A nanobody against a bacterial phosphotyrosine protein phosphatase I domain-containing protein

Let's begin with the surface our nanobody covers. Its target is a bacterial phosphotyrosine protein phosphatase I domain-containing protein, and the site spans two helical stretches and the neighbouring loops and strands, where hydrophobic side chains lie among charged ones.

Here is the target: MTRPLRVVFVCAQNKLRSPTAEAVFRTMDGWEVTSAGTNRDAITPVSRDLLEWADVAVCMEKRHRDVLRQQFRGALPDERLVTLGIPDDYEFMDAALVALLERLVPWRLDGVTPRMDA

And here is the starting nanobody: DVQLVESGGGLVQPGGSLRLSCVASGFNFGYYLVGWVRQAPGKGLEWVSYITTLGRTYYADSVEGRFAISRDNAKNTLYLQMNRLKPEDTAVYYCAKEYFNDSDFYETIVEIAGQGTQVTVSS

The two are predicted to dock like this:
């Protein structure tokens, strides 16, 4: 039995999009999920420890991925940084956002496997 | 290769019930939106119902309230409970897999790989 896939959802403030994704996928079999924000004043700011824990970071926008790549070099390889392209247009648990996440996220993560811990 | 094996069809009187099954292999079943489409004699394909990876369900207006879709990801199996069947439900029913188009996140791509299962509703 392989361990769960560790997924961190990332947006800027960790208020709307990434907490929605965390809530939606909390029950996904075989995943362990959390969320964080790229801004220092986010509810849960991204940390090197969090990225080293993760198997994949799922960023709402390219600019969030770019922050992870630039500020946390070496914590998570580039091929494990996924960008969804979901803009900051949604309230927490917005039905349209939930529907989009349910269809897009599993498809984007098909084939992603737990990484080997050092 | 994707395989979708439908079963559970048959001949039933109006008002009757059937439960369709679809066993999937060759892809990561739990990661895909799946559903049922049907094709009546001489007609095109019609969406019947689909279910998301986390169990949210959607139905065509013509079957809502009568049909119930479900999935068992551990068994790679999709189900359709069909109640209060009508002659207009007569069709071949196919299991289908959906995903987003890479170049347009709002368009879905439908994949049908099975032979389907015949449902005939006749008095």

Every structure and outcome I describe is predicted by a model rather than measured, so real binding may differ. Residues are numbered sequentially along each chain, without an antibody scheme. Each mutant carries one replacement in the binder and is compared with the baseline, the best design so far.

Mutant 1. We start with p.Glu98Trp, near the beginning of CDR3, and computed binding goes down sharply. The glutamate forms a salt bridge with target Arg103, whereas with tryptophan the model cannot place the binder reliably. Losing the charge, adding bulk, or both may be responsible. We keep Glu98.

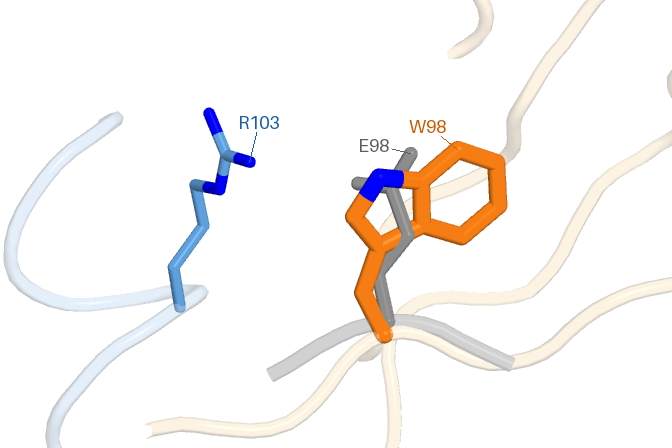
In p.Glu98Trp, overlaid on the baseline pose, the old side chain is gray, the new one orange and target Arg103 blue. These views use one predicted model apiece and draw its polar contacts as dashes; the discussion ignores those that don't recur across predictions.

Mutant 2. In CDR1, p.Tyr31Thr is predicted to be very harmful. The tyrosine nestles against target Met28, Trp31, Pro106, Leu109 and Asp110, and hydrogen-bonds to that tryptophan. The mutant has no dependable binding arrangement, plausibly because threonine is too short to span this patch. Tyrosine stays.

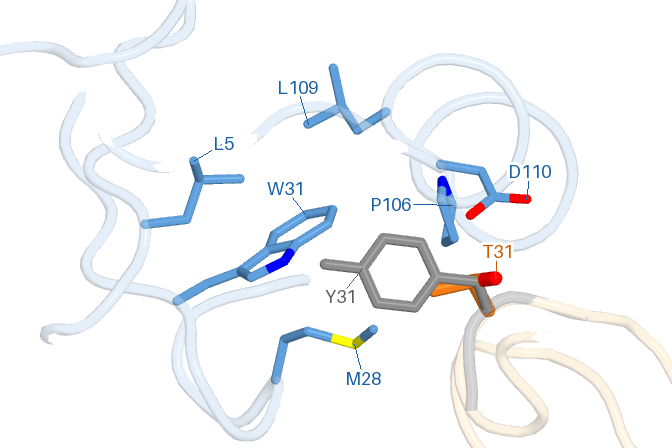
Here p.Tyr31Thr is overlaid on the baseline pose, among target Leu5, Met28, Trp31, Pro106, Leu109 and Asp110.

Mutant 3. With p.Phe105Pro, in CDR3, computed binding goes up. Phenylalanine has no consistent partner, while proline rests against target Trp107 and makes a backbone hydrogen bond to target Arg103. The backbone of binder Tyr106 bonds to that arginine too, although binder Leu33 and Thr52 lose contacts. The loop seems to present its backbone better to arginine, a good hydrogen-bond donor. This becomes the baseline.

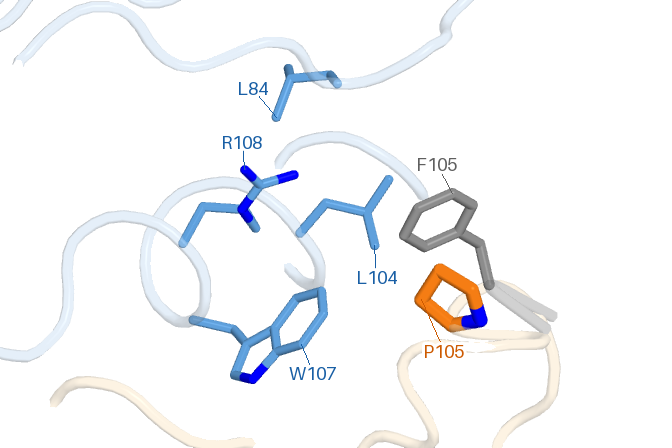
We see p.Phe105Pro with target Leu84, Leu104, Trp107 and Arg108.

Mutant 4. Next is p.Leu54Val, in CDR2, which is predicted to be strongly harmful. Leucine reaches a hydrophobic cluster of target Val24, Phe25 and Met28; the shorter valine keeps only Met28 and touches target Glu102. Other binder residues gain contacts, but Pro105 loses its hydrogen bond to target Arg103, so the cost may extend beyond CDR2. The baseline stands.

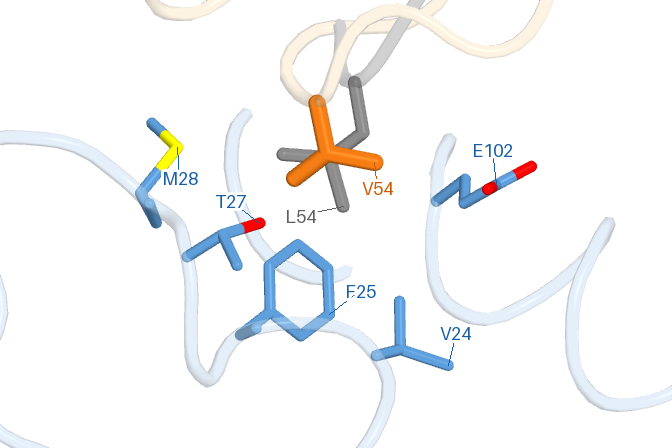
Around p.Leu54Val are target Val24, Phe25, Thr27, Met28 and Glu102.

Mutant 5. Back in CDR3, p.Thr108Leu sends computed binding down. Threonine only grazes target Arg103, and leucine finds no lasting contact. Despite gains elsewhere, that arginine loses its bonds to binder Glu98 and Tyr106, and binder Pro105 leaves target Trp107. This suggests an indirect effect through the loop, and we keep threonine.

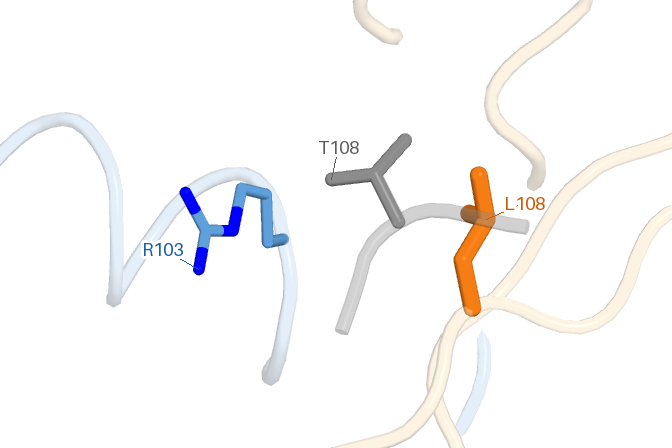
This view shows p.Thr108Leu with target Arg103.

Mutant 6. The replacement p.Pro105Met is predicted to be very harmful. Methionine keeps neither the backbone hydrogen bond to target Arg103 nor the contact with target Trp107, and binder Tyr106 also lets go of the arginine. Binder Leu33 and Thr52 regain their contacts, apparently without making up the loss. Proline remains.

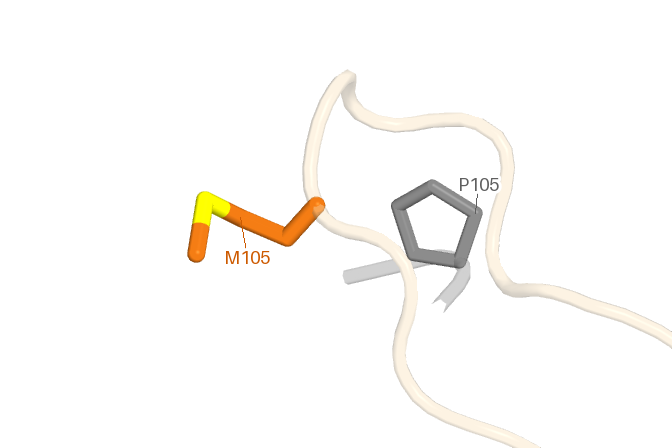
For p.Pro105Met, the old binder is laid onto the new pose, with no target residue near enough to draw.

Mutant 7. Now take p.Arg56Lys, in CDR2: computed binding goes down steeply. Arginine lies against target Glu102 and forms a salt bridge with it, but the lysine mutant yields no trustworthy pose. Both are positive, so I infer that arginine's reach or its broad hydrogen-bonding group matters. We retain Arg56.

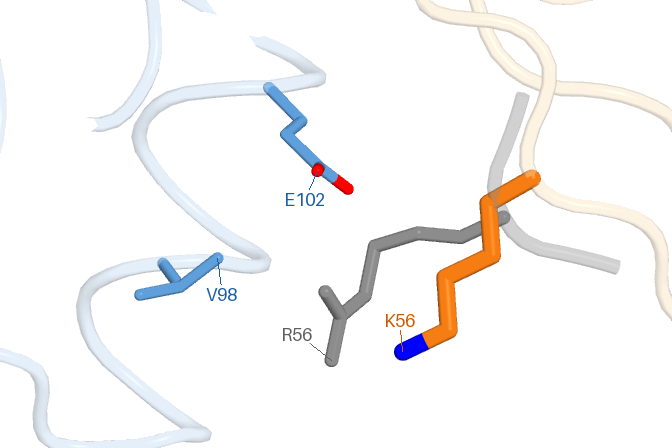
Target Val98 and Glu102 appear beside p.Arg56Lys.

Mutant 8. With p.Thr108Gly, computed binding goes down. Glycine, like threonine, only brushes target Arg103. Binder Leu33 gains contact with that arginine, but binder Pro105 loses its hold on both it and target Trp107. Perhaps removing the side chain loosens the loop. The baseline is unchanged.

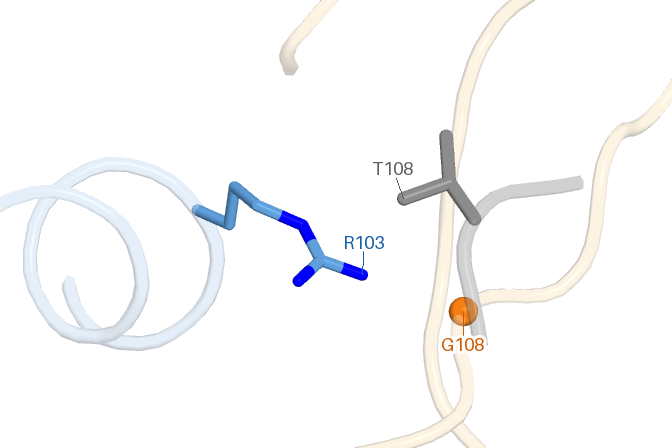
Here is p.Thr108Gly, drawn with target Arg103.

Mutant 9. Also in CDR3, p.Phe100Pro is predicted to be helpful. Phenylalanine touches target Arg103 and Trp107; proline keeps both and adds target Leu104. Binder Leu33, Thr52 and Tyr99 gain contacts, while binder Glu98 and Tyr106 lose their bonds to the arginine and Pro105 leaves the tryptophan. Proline's constrained backbone may seat the loop better against the helix. We carry it forward.

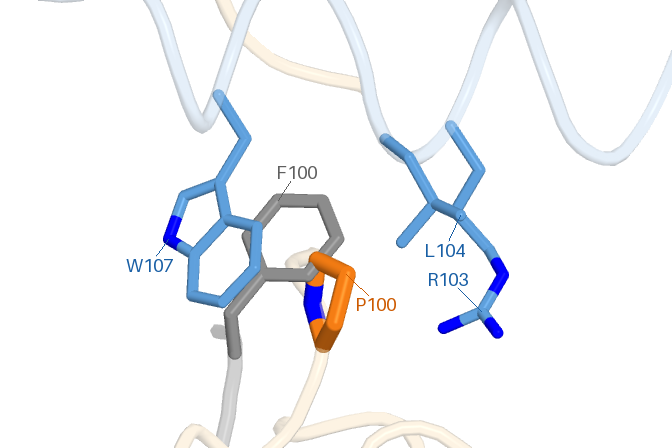
We see p.Phe100Pro beside target Arg103, Leu104 and Trp107.

Mutant 10. At the same position, p.Pro100Leu takes computed binding far down. Of target Arg103, Leu104 and Trp107, leucine touches only the last. Binder Glu98 recovers its salt bridge, but binder Leu33, Tyr99 and Asp102 lose contacts. Hydrophobic character alone seems insufficient here, and proline stays.

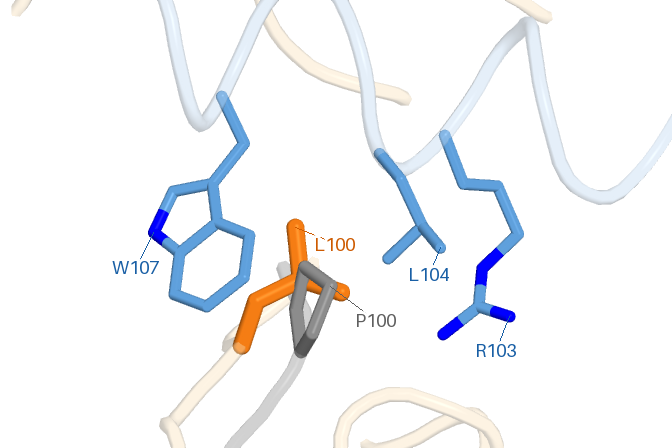
Target Arg103, Leu104 and Trp107 are drawn around p.Pro100Leu.

Mutant 11. Over in CDR2, p.Thr53Phe is predicted to be severely harmful. Threonine sits against target Pro106, and with phenylalanine the model finds no convincing placement for the binder. A large ring probably cannot fit the space that threonine occupies, so we keep Thr53.

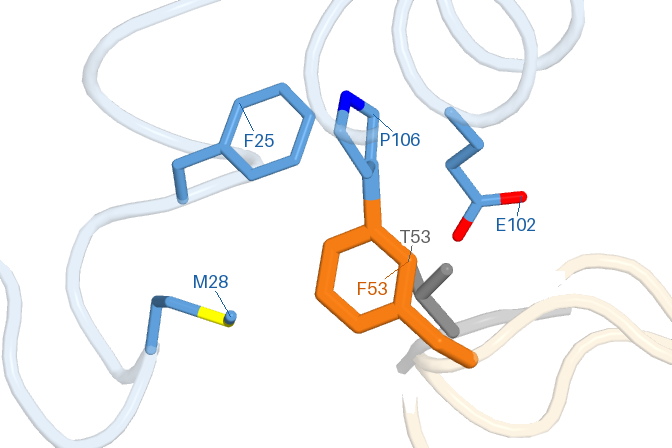
This view shows p.Thr53Phe with target Phe25, Met28, Glu102 and Pro106.

Mutant 12. We return to p.Leu54Val, and computed binding goes up. Valine gives up target Val24 but holds Phe25 and Met28. As in mutant 4, binder Thr53 gains target Met28 and binder Tyr58 hydrogen-bonds to target Glu102; here, binder Tyr31, Thr52 and Arg56 give up some contact. The two baselines differ only by p.Phe100Pro, which may let valine fit while the hydrogen bond from binder Pro105 survives. This is our new baseline.

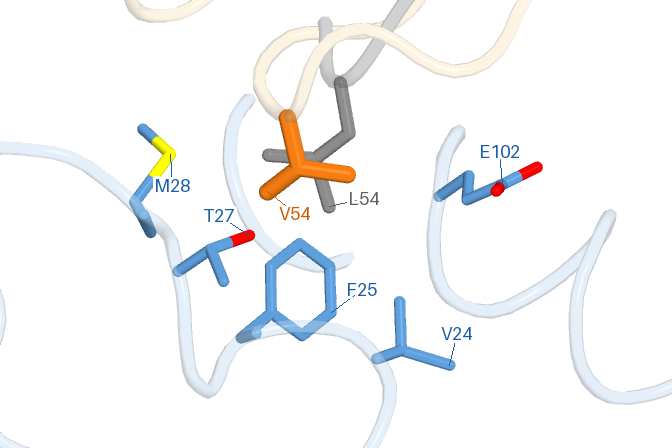
Here p.Leu54Val appears with target Val24, Phe25, Thr27, Met28 and Glu102.

Mutant 13. In CDR1, p.Tyr31Arg is predicted to be very harmful. Arginine still touches target Trp31, but loses tyrosine's hydrogen bond to it and the contacts with target Pro106, Leu109 and Asp110. A flexible, charged chain seems a poor substitute for a flat ring on this largely hydrophobic patch. We keep tyrosine.

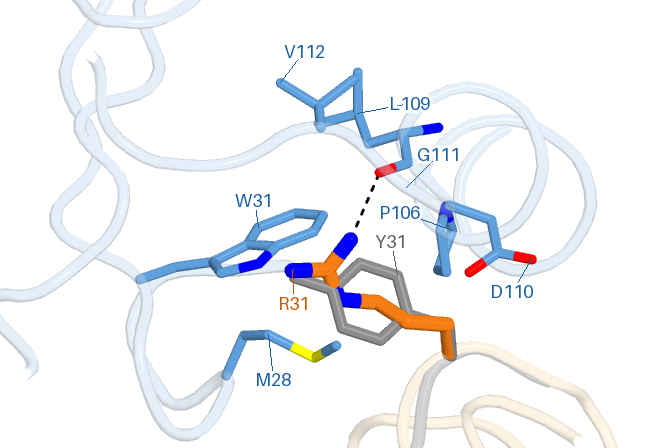
The target residues around p.Tyr31Arg include Met28, Trp31, Pro106, Leu109 and Asp110.

Mutant 14. Next, p.Pro105Leu is predicted to be harmless, with no clear gain. Leucine preserves the backbone hydrogen bond to target Arg103 and adds contacts with target Leu104 and Trp107. Phenylalanine and methionine lack that bond in earlier designs, so it may matter more than proline itself. The baseline keeps Pro105.

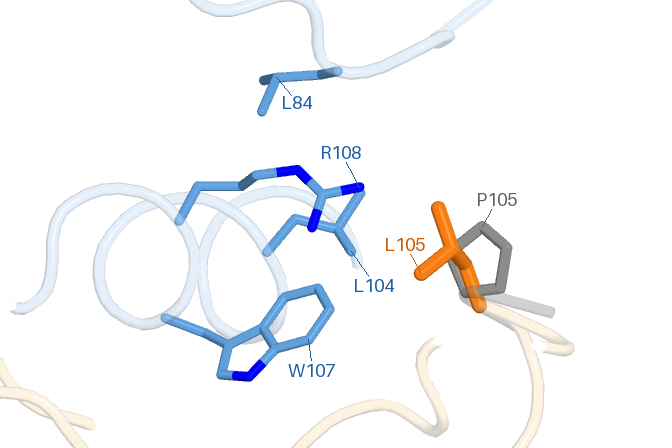
We see p.Pro105Leu among target Leu84, Leu104, Trp107 and Arg108.

Mutant 15. With p.Thr108Gln, computed binding stays about level. In this baseline threonine hydrogen-bonds to target Arg103, whereas glutamine simply lies against it. A polar side chain may suit the position, though leucine and glycine are judged against a different baseline. Threonine stays.

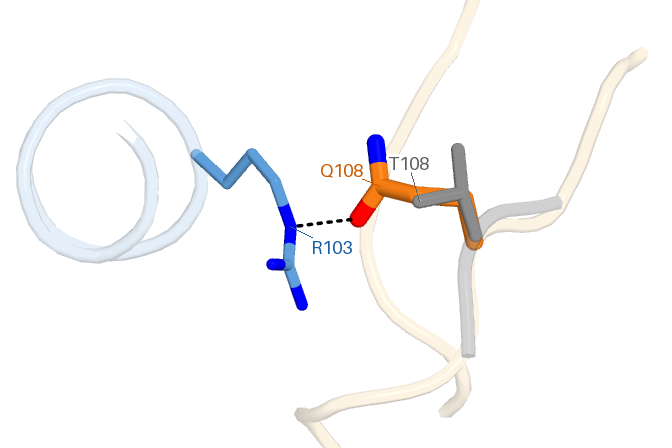
Target Arg103 is shown beside p.Thr108Gln.

Mutant 16. The CDR1 replacement p.Gly30Leu leaves computed binding essentially unchanged. Glycine scarcely reaches target Met28, while leucine meets both Met28 and its neighbour Asp29. The added contact brings no evident benefit, and we keep glycine.

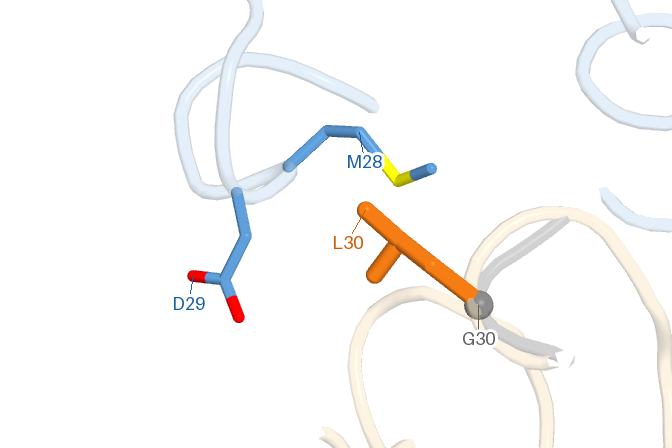
Here is p.Gly30Leu with target Met28 and Asp29.

Mutant 17. With p.Pro100Val, computed binding goes down sharply. Valine touches target Arg103, Leu104 and Trp107 just as proline does, and binder Tyr31 and Pro105 even gain contacts. The contacts don't explain this result; proline's influence on backbone shape is one possibility. Proline stays.

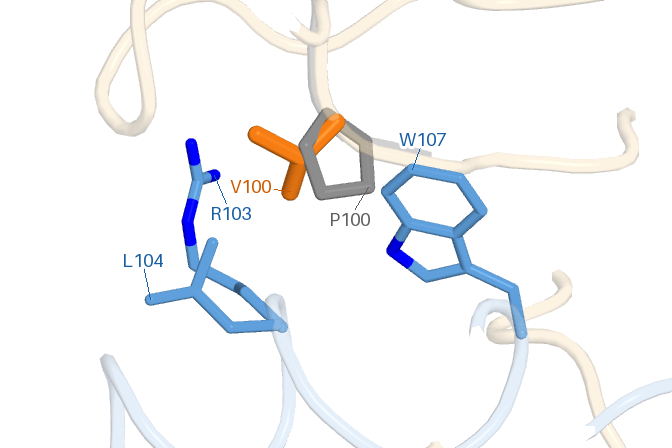
This view shows p.Pro100Val with target Arg103, Leu104 and Trp107.

The best design overall is therefore mutant 12, which combines p.Leu54Val, p.Phe100Pro and p.Phe105Pro. Its computed binding is far better than that of the start, and its interface is modelled with confidence.

Here is its sequence: DVQLVESGGGLVQPGGSLRLSCVASGFNFGYYLVGWVRQAPGKGLEWVSYITTVGRTYYADSVEGRFAISRDNAKNTLYLQMNRLKPEDTAVYYCAKEYPNDSDPYETIVEIAGQGTQVTVSS

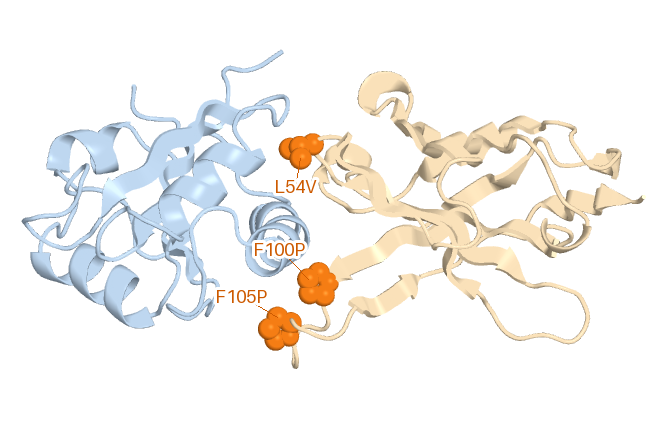
The whole final complex shows the target in pale blue, the binder in pale orange and the side chains that differ from the start as orange spheres.

So what does this target want from a binder? In CDR1, the predictions favor tyrosine at position 31, with its ring against target Trp31, Pro106, Leu109 and Asp110. In CDR2, they favor a small residue like Thr53 against target Pro106, and arginine at 56 to pair with target Glu102. Position 54 takes an aliphatic side chain against target Phe25 and Met28, with valine preferred over leucine only once binder Pro100 is present.

In CDR3, they favor proline at 100 against target Arg103, Leu104 and Trp107. Position 105 does best with a residue whose backbone bonds to that arginine, such as proline or leucine, and position 108 with polar threonine or glutamine.

They argue against bulky aromatics at binder positions 53 and 98, threonine or arginine at 31, lysine at 56, leucine or valine at 100, phenylalanine or methionine at 105, and leucine or glycine at 108. Extra contacts alone do not reliably raise computed binding, and the side chain favored in one loop can depend on what sits in another.